Shaping a minibinder against a bacterial acyl-CoA thioesterase

The target is a bacterial acyl-CoA thioesterase, an enzyme that splits acyl-CoA into a free acid and coenzyme A. The site spans target strands and neighbouring helices and loops. All structures and binding outcomes here are computed; none is measured.

Target sequence: MMPRDTNAQGTIFGGVILSYIDQAGAIEARRQGANIMLTVAMDKITFHQPVFVGDLVSFWTETIRIGNTSITVKVVVDVFRGNGSAQKLLVTEAQVVYVNVGEDRKPAPIRRAG

Starting binder, 67 residues: RPSPSLQIVFFYPDDGGDPRVVGFVSPSDNVTRAELERIERRAFEILESGSVEAAAAFLRDAIRRLQ

Structure prediction before any mutation:
């Protein structure tokens, strides 16, 4: 099995963090009414801090736009550094766009609770 | 109507093991961001003084009680 999550210095690869950003955003999009969805964009990503083995990593989501067939979720990634620091550090922010689709994989209106 | 925040917490063991996903939390009328931040900080305190497994157990229990 590849050491897919870390490099030799214990830094978590950025791609791993991106995959969890996508997962966190999809859960929020589902709660807002999306059912089957496709991720169509991930934007405004800058890594401000590395993530190391031993960190407690948190993904905070907020829906910032609901369109007819799409949902945009802001995901903020924080760490508590596992090296004894009590400081919470911002790792990255992202905006992820999901499109709600039907069984045919074509865009479908988002069902709102009612 | 509040737009909820959702927290996903990973622990990365010092030995380079797989990251742990503890769970997802949906804020409700009775659960604020500040309450989630307190749980997060408490989990970190447990992690610093104990084991990843103890911190994960605390988080799973805390999340279950909120849902």
């Amino acid at each position: 099995m590849m050491p897919r999550d870390t490099n030799a210095q214990g830094t978590i690869f950025g791609g791993v963090i991106l995959s969890y950003i996508d997962q966190a955003g999809a859960i929020e999009a589902r709660r807002q009414g999306a059912n089957i969805m496709l991720t169509v964009a991930m934007d405004k990503i800058t890594f401000h801090q590395p993530v190391f083995v031993g960190d407690l990593v948190s993904f905070w989501t907020e829906t910032i736009r609901i369109g007819n067939t799409s949902i945009t979720v802001k995901v903020v990634v924080d760490v508590f550094r596992g090296n004894g620091s009590a400081q919470k550090l911002l790792v990255t922010e992202a905006q992820v766009v999901y499109v709600n689709v039907g069984e045919d994989r074509k865009p479908a209106p988002i069902r709102r609770a009612g | 109507r509040p737009s909820p925040s959702l927290q996903i917490v990973f622990f990365y063991p010092d030995d380079g093991g797989d990251p742990r996903v503890v769970g997802f939390v949906s804020p409700s009328d009775n659960v604020t961001r500040a309450e989630l931040e307190r749980i997060e900080r408490r989990a970190f305190e447990i992690l610093e003084s104990g084991s990843v497994e103890a911190a994960a157990a605390f988080l799973r229990d805390a999340i279950r009680r909120l849902q």

Each variant is built on, and compared with, the best design so far, called the incumbent. All substitutions are in the binder.

Binder Glu40, in the first helix, hydrogen-bonds to target Ser58, rests against Phe80 and forms a salt bridge with Lys88. If E40R were made, would binding suffer?

Result: Yes, predicted binding suffers greatly. The variant cannot be placed reliably on the target, so its contacts are unknown. Reversing the charge beside target Lys88 is a plausible cause.

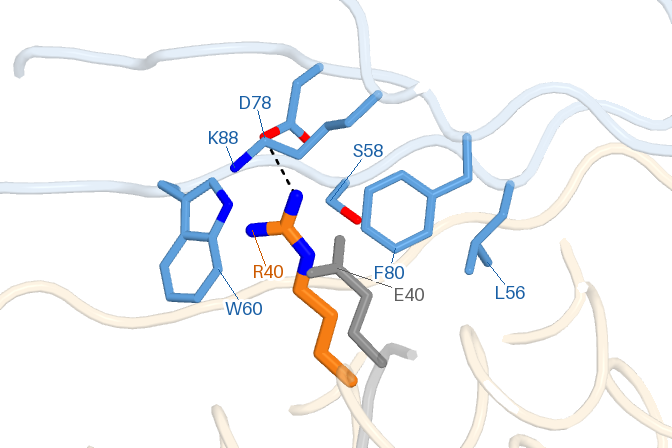
E40R near target Ser58, Phe80 and Lys88, with the old side chain gray, the new one orange and target residues blue. In every panel, a dashed line is a polar contact in that particular model; the text goes by what most predictions agree on, which may be fewer bonds.

Binder Ser5, in the first strand, grazes target Trp60 and Thr61. Binder Val21, in the second strand, lies against target Tyr20, and binder Glu48, in the first helix, brushes target Gly84 and Ser85. How do S5G, V21R and E48R change affinity?

Result: They probably raise it, and this variant becomes the incumbent. The Gly5 backbone hydrogen-bonds to target Thr61. Arg21 stays against target Tyr20 and hydrogen-bonds to Gln23, while binder Arg48 remains peripheral. Better strand pairing may contribute, but no single substitution can be credited.

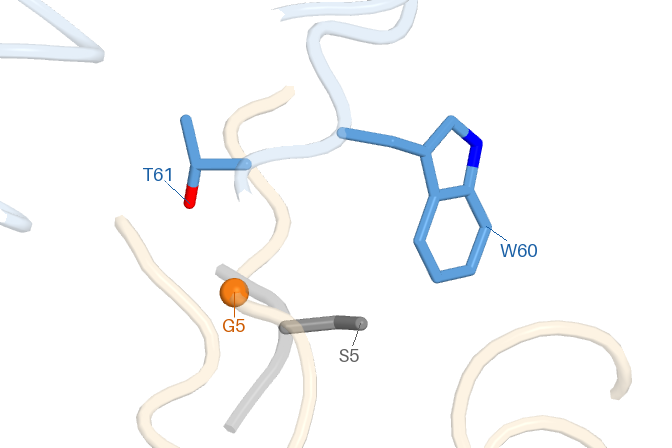
S5G beside target Trp60 and Thr61.

In this incumbent, Glu40 keeps its partners, also touches target Trp60 and lies near the like-charged target Asp78. After E40R here, does binding go down?

Result: Yes, predicted binding falls steeply. Arg40 hydrogen-bonds to target Ser58 and forms a salt bridge with Asp78, but sits near the positive Lys88. The new charge pair apparently cannot replace the old one.

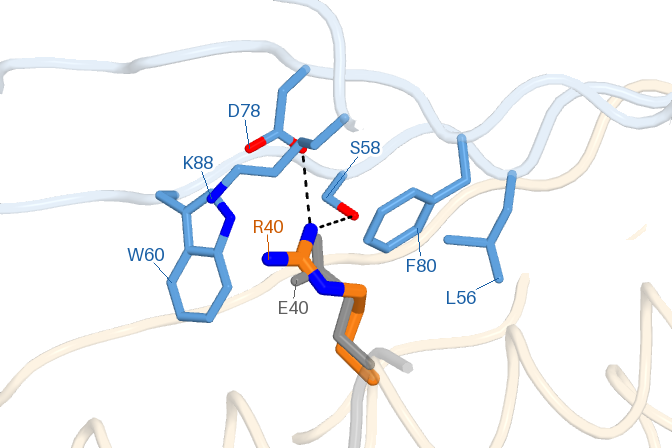
E40R among target Ser58, Asp78 and Lys88.

Binder Pro2, in a loop, and Arg41, in the first helix, have no lasting target contacts, while Gly5 pairs with target Thr61. If P2F, G5F and R41I were made, would binding suffer?

Result: Yes, it is predicted to suffer. Phe2 meets target Thr63 and Ile66, Phe5 keeps the pairing and touches target Arg31, and Ile41 grazes target Phe80. Binder Phe44 loses contact with target Leu56 and Arg81, which may outweigh these additions.

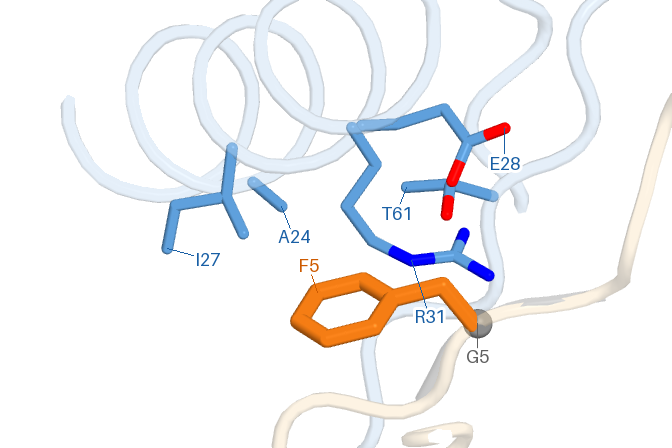
G5F near target Ile27, Arg31 and Thr61.

Binder Ile8, in the first strand, sits against target Leu56. How does I8Q change affinity?

Result: It probably lowers it sharply. The binder shifts, Gln8 only skims target Val57, Ser58 and Phe59, and binder Leu6 and Phe11 lose contacts. A polar amide likely makes a poor partner for the target leucine, unsettling the strand.

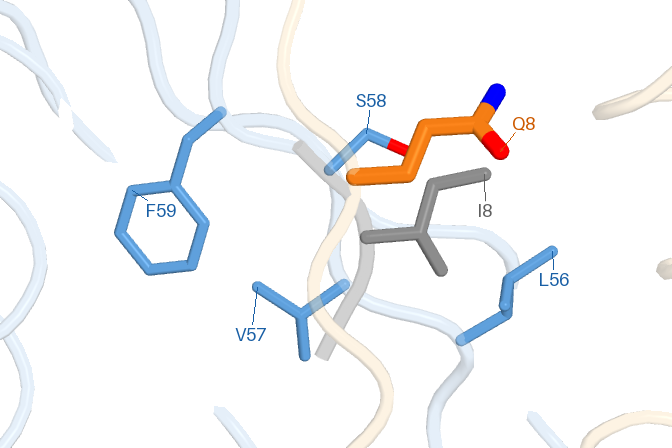
I8Q beside target Leu56, Val57, Ser58 and Phe59.

Binder Phe11, in the first strand, nestles among target Ile12, Val16, Tyr20, Val57 and their neighbours, and its backbone hydrogen-bonds to target Gly54. In the first helix, Glu40 pairs with target Lys88, and binder Phe44 touches target Leu56, Phe80, Arg81 and Ala86. After F11P, E40R and F44Y, does binding go down?

Result: Yes, computed binding goes down. Pro11 retains only target Ile12 and Val57, and lacks a backbone NH to donate. Arg40 again lies near target Lys88. Tyr44 adds hydrogen bonds to the backbone of target Arg81 and Ser85, but the losses seem to dominate.

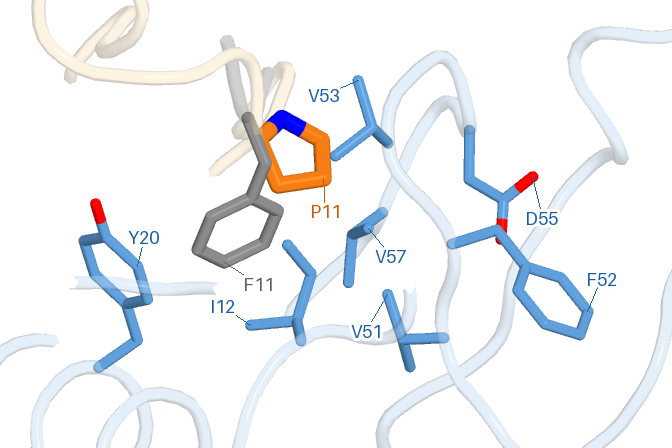
F11P among target Ile12, Tyr20 and Val57.

Binder Pro19, in the second strand, touches target Tyr20. Binder Asp29, in a loop, has no lasting contact, and binder Phe44 leans on target Phe80 and its neighbours. If P19V, D29G and F44Y were made, would binding suffer?

Result: No, predicted binding improves, and all three are carried forward. Val19 meets target Val53, while Gly29 stays out of contact. Tyr44 preserves the ring's packing and hydrogen-bonds to the backbone of target Arg81 and Ser85. Its added hydroxyl plausibly helps secure that loop, although its effect is not isolated.

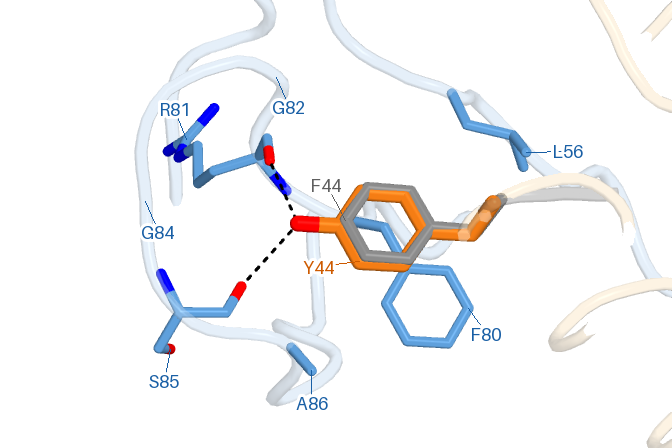
F44Y beside target Phe80, Arg81, Ser85 and Ala86.

In the binder's first strand, Leu6 touches target Ser58 and Trp60, and Gln7 pairs with the backbone of target Phe59. Binder Arg33, in the first helix, lies against target Trp60. How do L6I, Q7N and R33H change affinity?

Result: They probably lower it greatly. Those contacts all survive and Asn7 adds target Ala24, though binder Gly5 loses a hydrogen bond to target Thr61. The contacts do not explain so large a drop.

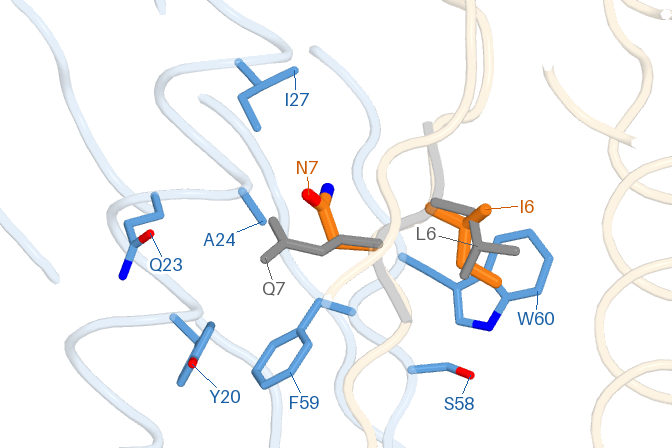
Q7N and L6I near target Ala24, Ser58, Phe59 and Trp60.

Binder Pro2 still has no regular partner on the target. After P2F alone, does binding go down?

Result: No, predicted binding stays about level, and the incumbent is kept. Phe2 reaches target Gln32, Thr63 and Ile66, apparently to little benefit. This suggests that G5F or R41I drove the earlier loss, although the background differs.

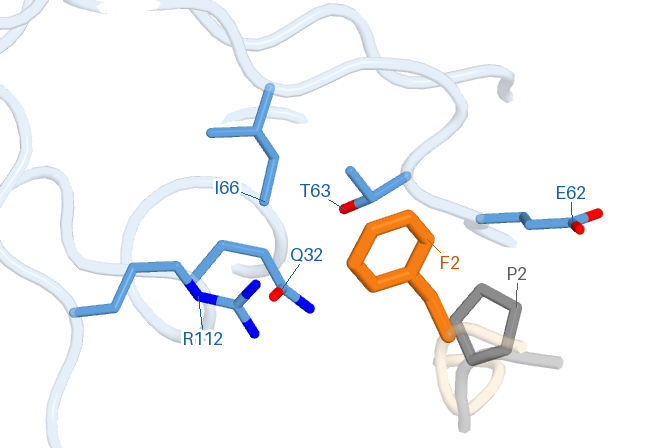
P2F near target Gln32, Thr63 and Ile66.

Binder Ala56, in the second helix, sits away from the target. If A56S were made, would binding suffer?

Result: No, it is predicted to improve, and A56S joins the incumbent. Ser56 makes no lasting contact either. Binder Leu47 regains contact with target Leu56, so the effect may be indirect, but the cause is unclear.

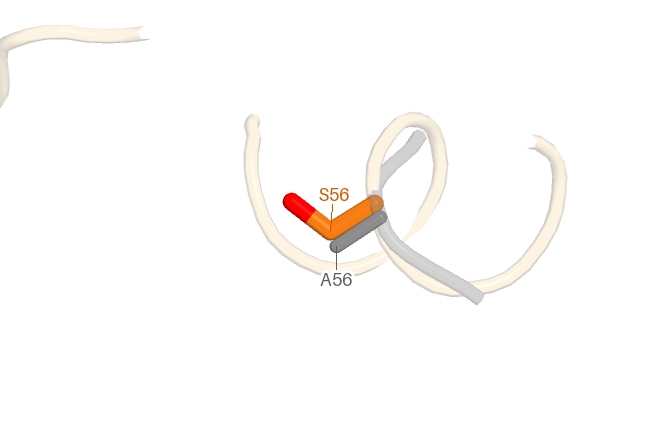
A56S, with no target residue close enough to draw.

Binder Val9, in the first strand, touches target Tyr20 and Phe59 and pairs with the backbone of target Val57. How does V9L change affinity?

Result: It probably lowers it by a wide margin. Leu9 keeps those contacts, but binder Val19 leaves target Val53, and binder Ser26 loses a hydrogen bond to target Arg31. The longer side chain may displace its neighbours, and leucine favors strands less than valine does.

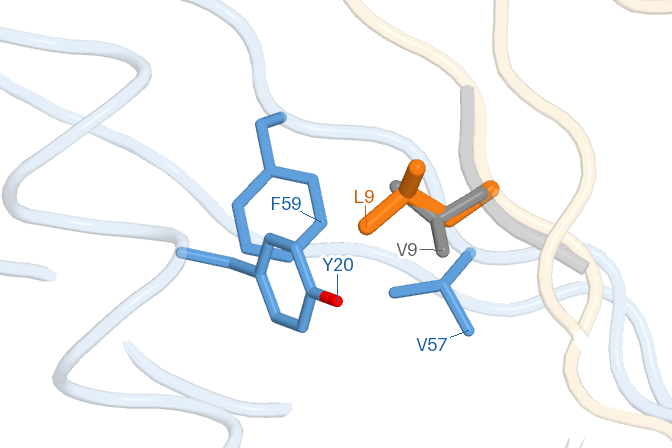
V9L among target Tyr20, Val57 and Phe59.

Binder Phe11 occupies its hydrophobic patch, Glu40 pairs with target Lys88, and binder Asp61, in the second helix, has no lasting contact. After F11P, E40R and D61E, does binding go down?

Result: Yes, modelled binding declines. Pro11 touches target Val53 and Asp55 but gives up Val16, Tyr20 and the bond to Gly54. Arg40 trades a salt bridge to target Lys88 for one to Asp78, and binder Glu61 stays out of contact. The first two substitutions are the likelier causes.

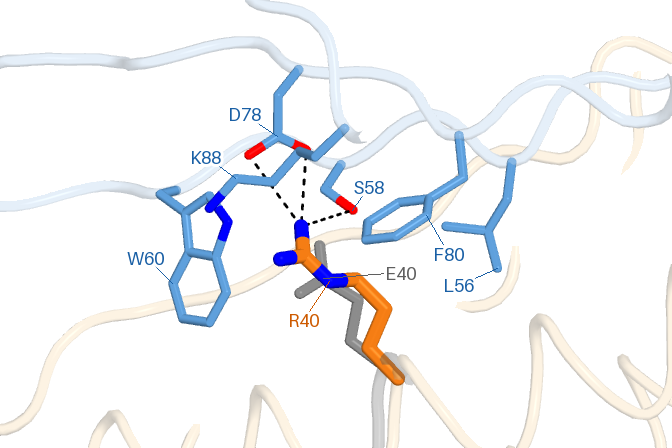
E40R near target Trp60, Asp78, Phe80 and Lys88.

Binder Phe10, in the first strand, rests on target Leu56. Its neighbour Phe11 contacts target Ile12, Val16, Tyr20 and Val57, and binder Arg41 grazes target Phe80. If F10N, F11L and R41Y were made, would binding suffer?

Result: Yes, it is predicted to suffer badly. Tyr41 settles against target Phe80, but Asn10 and Leu11 make only glancing contact. The binder shifts, and its Val9 no longer pairs with target Val57. Removing both rings probably loosens the strand.

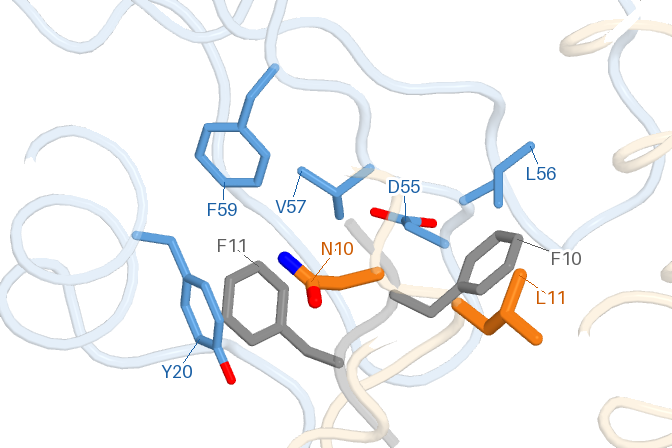
F11L and F10N near target Asp55, Leu56 and Val57, with the old binder laid onto the new pose.

Binder Phe11 combines hydrophobic packing with a backbone bond to target Gly54. How does F11P alone change affinity?

Result: It probably lowers it. Pro11 keeps target Ile12 and Val57 but loses Val16, Tyr20 and the backbone bond. Both the missing aromatic ring and the missing NH could matter.

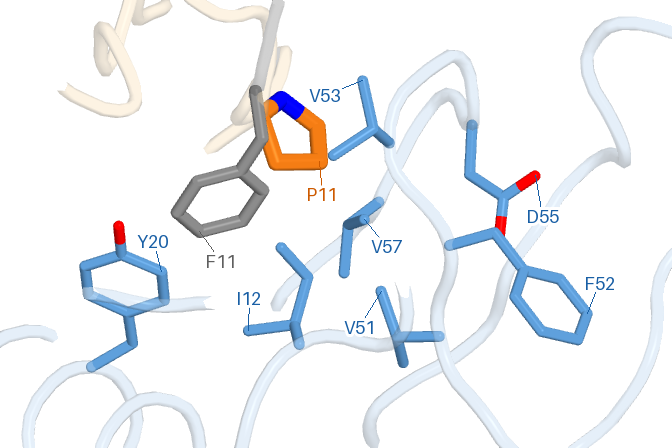
F11P beside target Ile12, Tyr20 and Val57.

Binder Asp18, in the second strand, brushes target Pro3, and binder Arg33 touches target Trp60. Binder Tyr44 lies against target Phe80 and Ala86 and hydrogen-bonds to the adjoining loop. After D18E, R33Y and Y44R, does binding go down?

Result: Yes, predicted binding drops sharply. Glu18 has no lasting contact, and Tyr33 keeps target Trp60. Arg44 still touches target Phe80 but loses the loop hydrogen bonds and brings positive charge near target Lys88. That makes Y44R the leading suspect, though it is not tested alone.

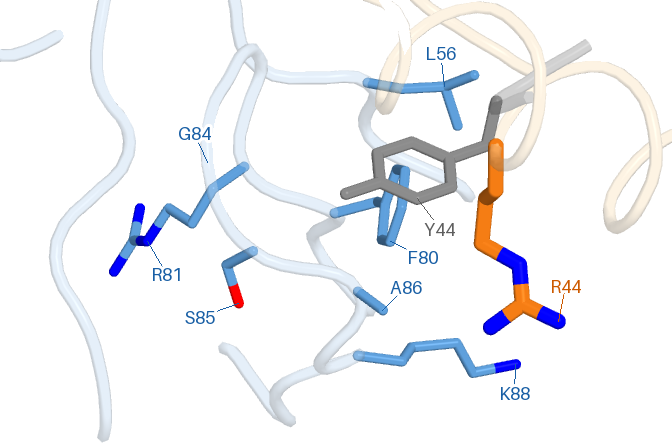
Y44R near target Phe80, Arg81, Ser85 and Lys88.

Binder Glu40 still bonds to target Ser58 and Lys88 and touches Trp60 and Phe80. If E40A were made, would binding suffer?

Result: Yes, predicted binding suffers heavily. Ala40 scarcely reaches target Leu56, Ser58 and Phe80. Since alanine and arginine both fare poorly, this position seems to need glutamate's reach together with its negative charge.

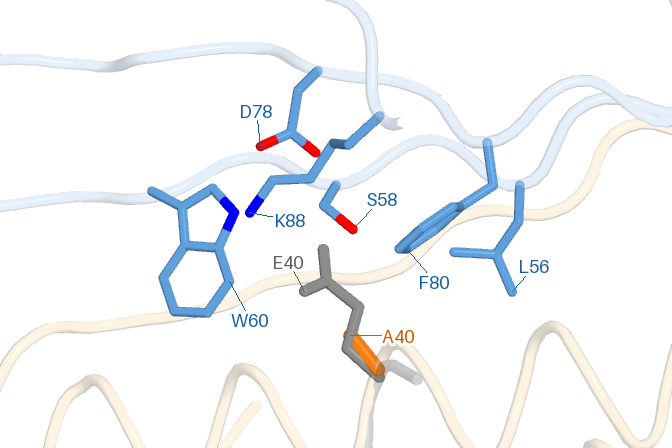
E40A among target Ser58, Trp60, Phe80 and Lys88.

The best design carries S5G, P19V, V21R, D29G, F44Y, E48R and A56S. Its interface is modelled with confidence, and it is predicted to bind far better than the start.

Final sequence: RPSPGLQIVFFYPDDGGDVRRVGFVSPSGNVTRAELERIERRAYEILRSGSVEAASAFLRDAIRRLQ

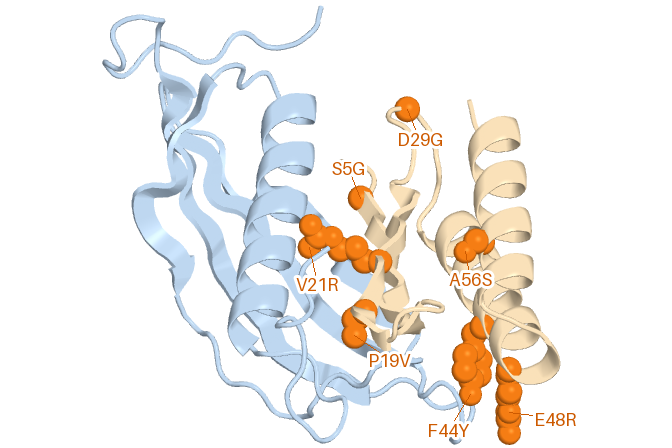
The final complex, with the target pale blue, the binder pale orange and side chains that differ from the start as orange spheres.

The predictions favor a binder strand whose backbone at positions 5, 7, 9 and 11 pairs with target Thr61, Phe59, Val57 and Gly54. Along it, they favor hydrophobic Ile8 against target Leu56, compact Val9 against target Tyr20 and Phe59, and aromatic Phe11 in the patch around target Ile12. Binder Gly5, Leu6, Gln7 and Phe10 are also worth keeping, though their support comes only from combined substitutions.

On the first helix, they favor Glu40 for its bonds to target Ser58 and Lys88 and, less certainly, Tyr44 with its ring on target Phe80 and its hydroxyl toward the loop. Binder Ser56 is favored without touching the target. The predictions advise against glutamine at binder position 8, leucine at 9, proline at 11, arginine or alanine at 40, and probably arginine at 44.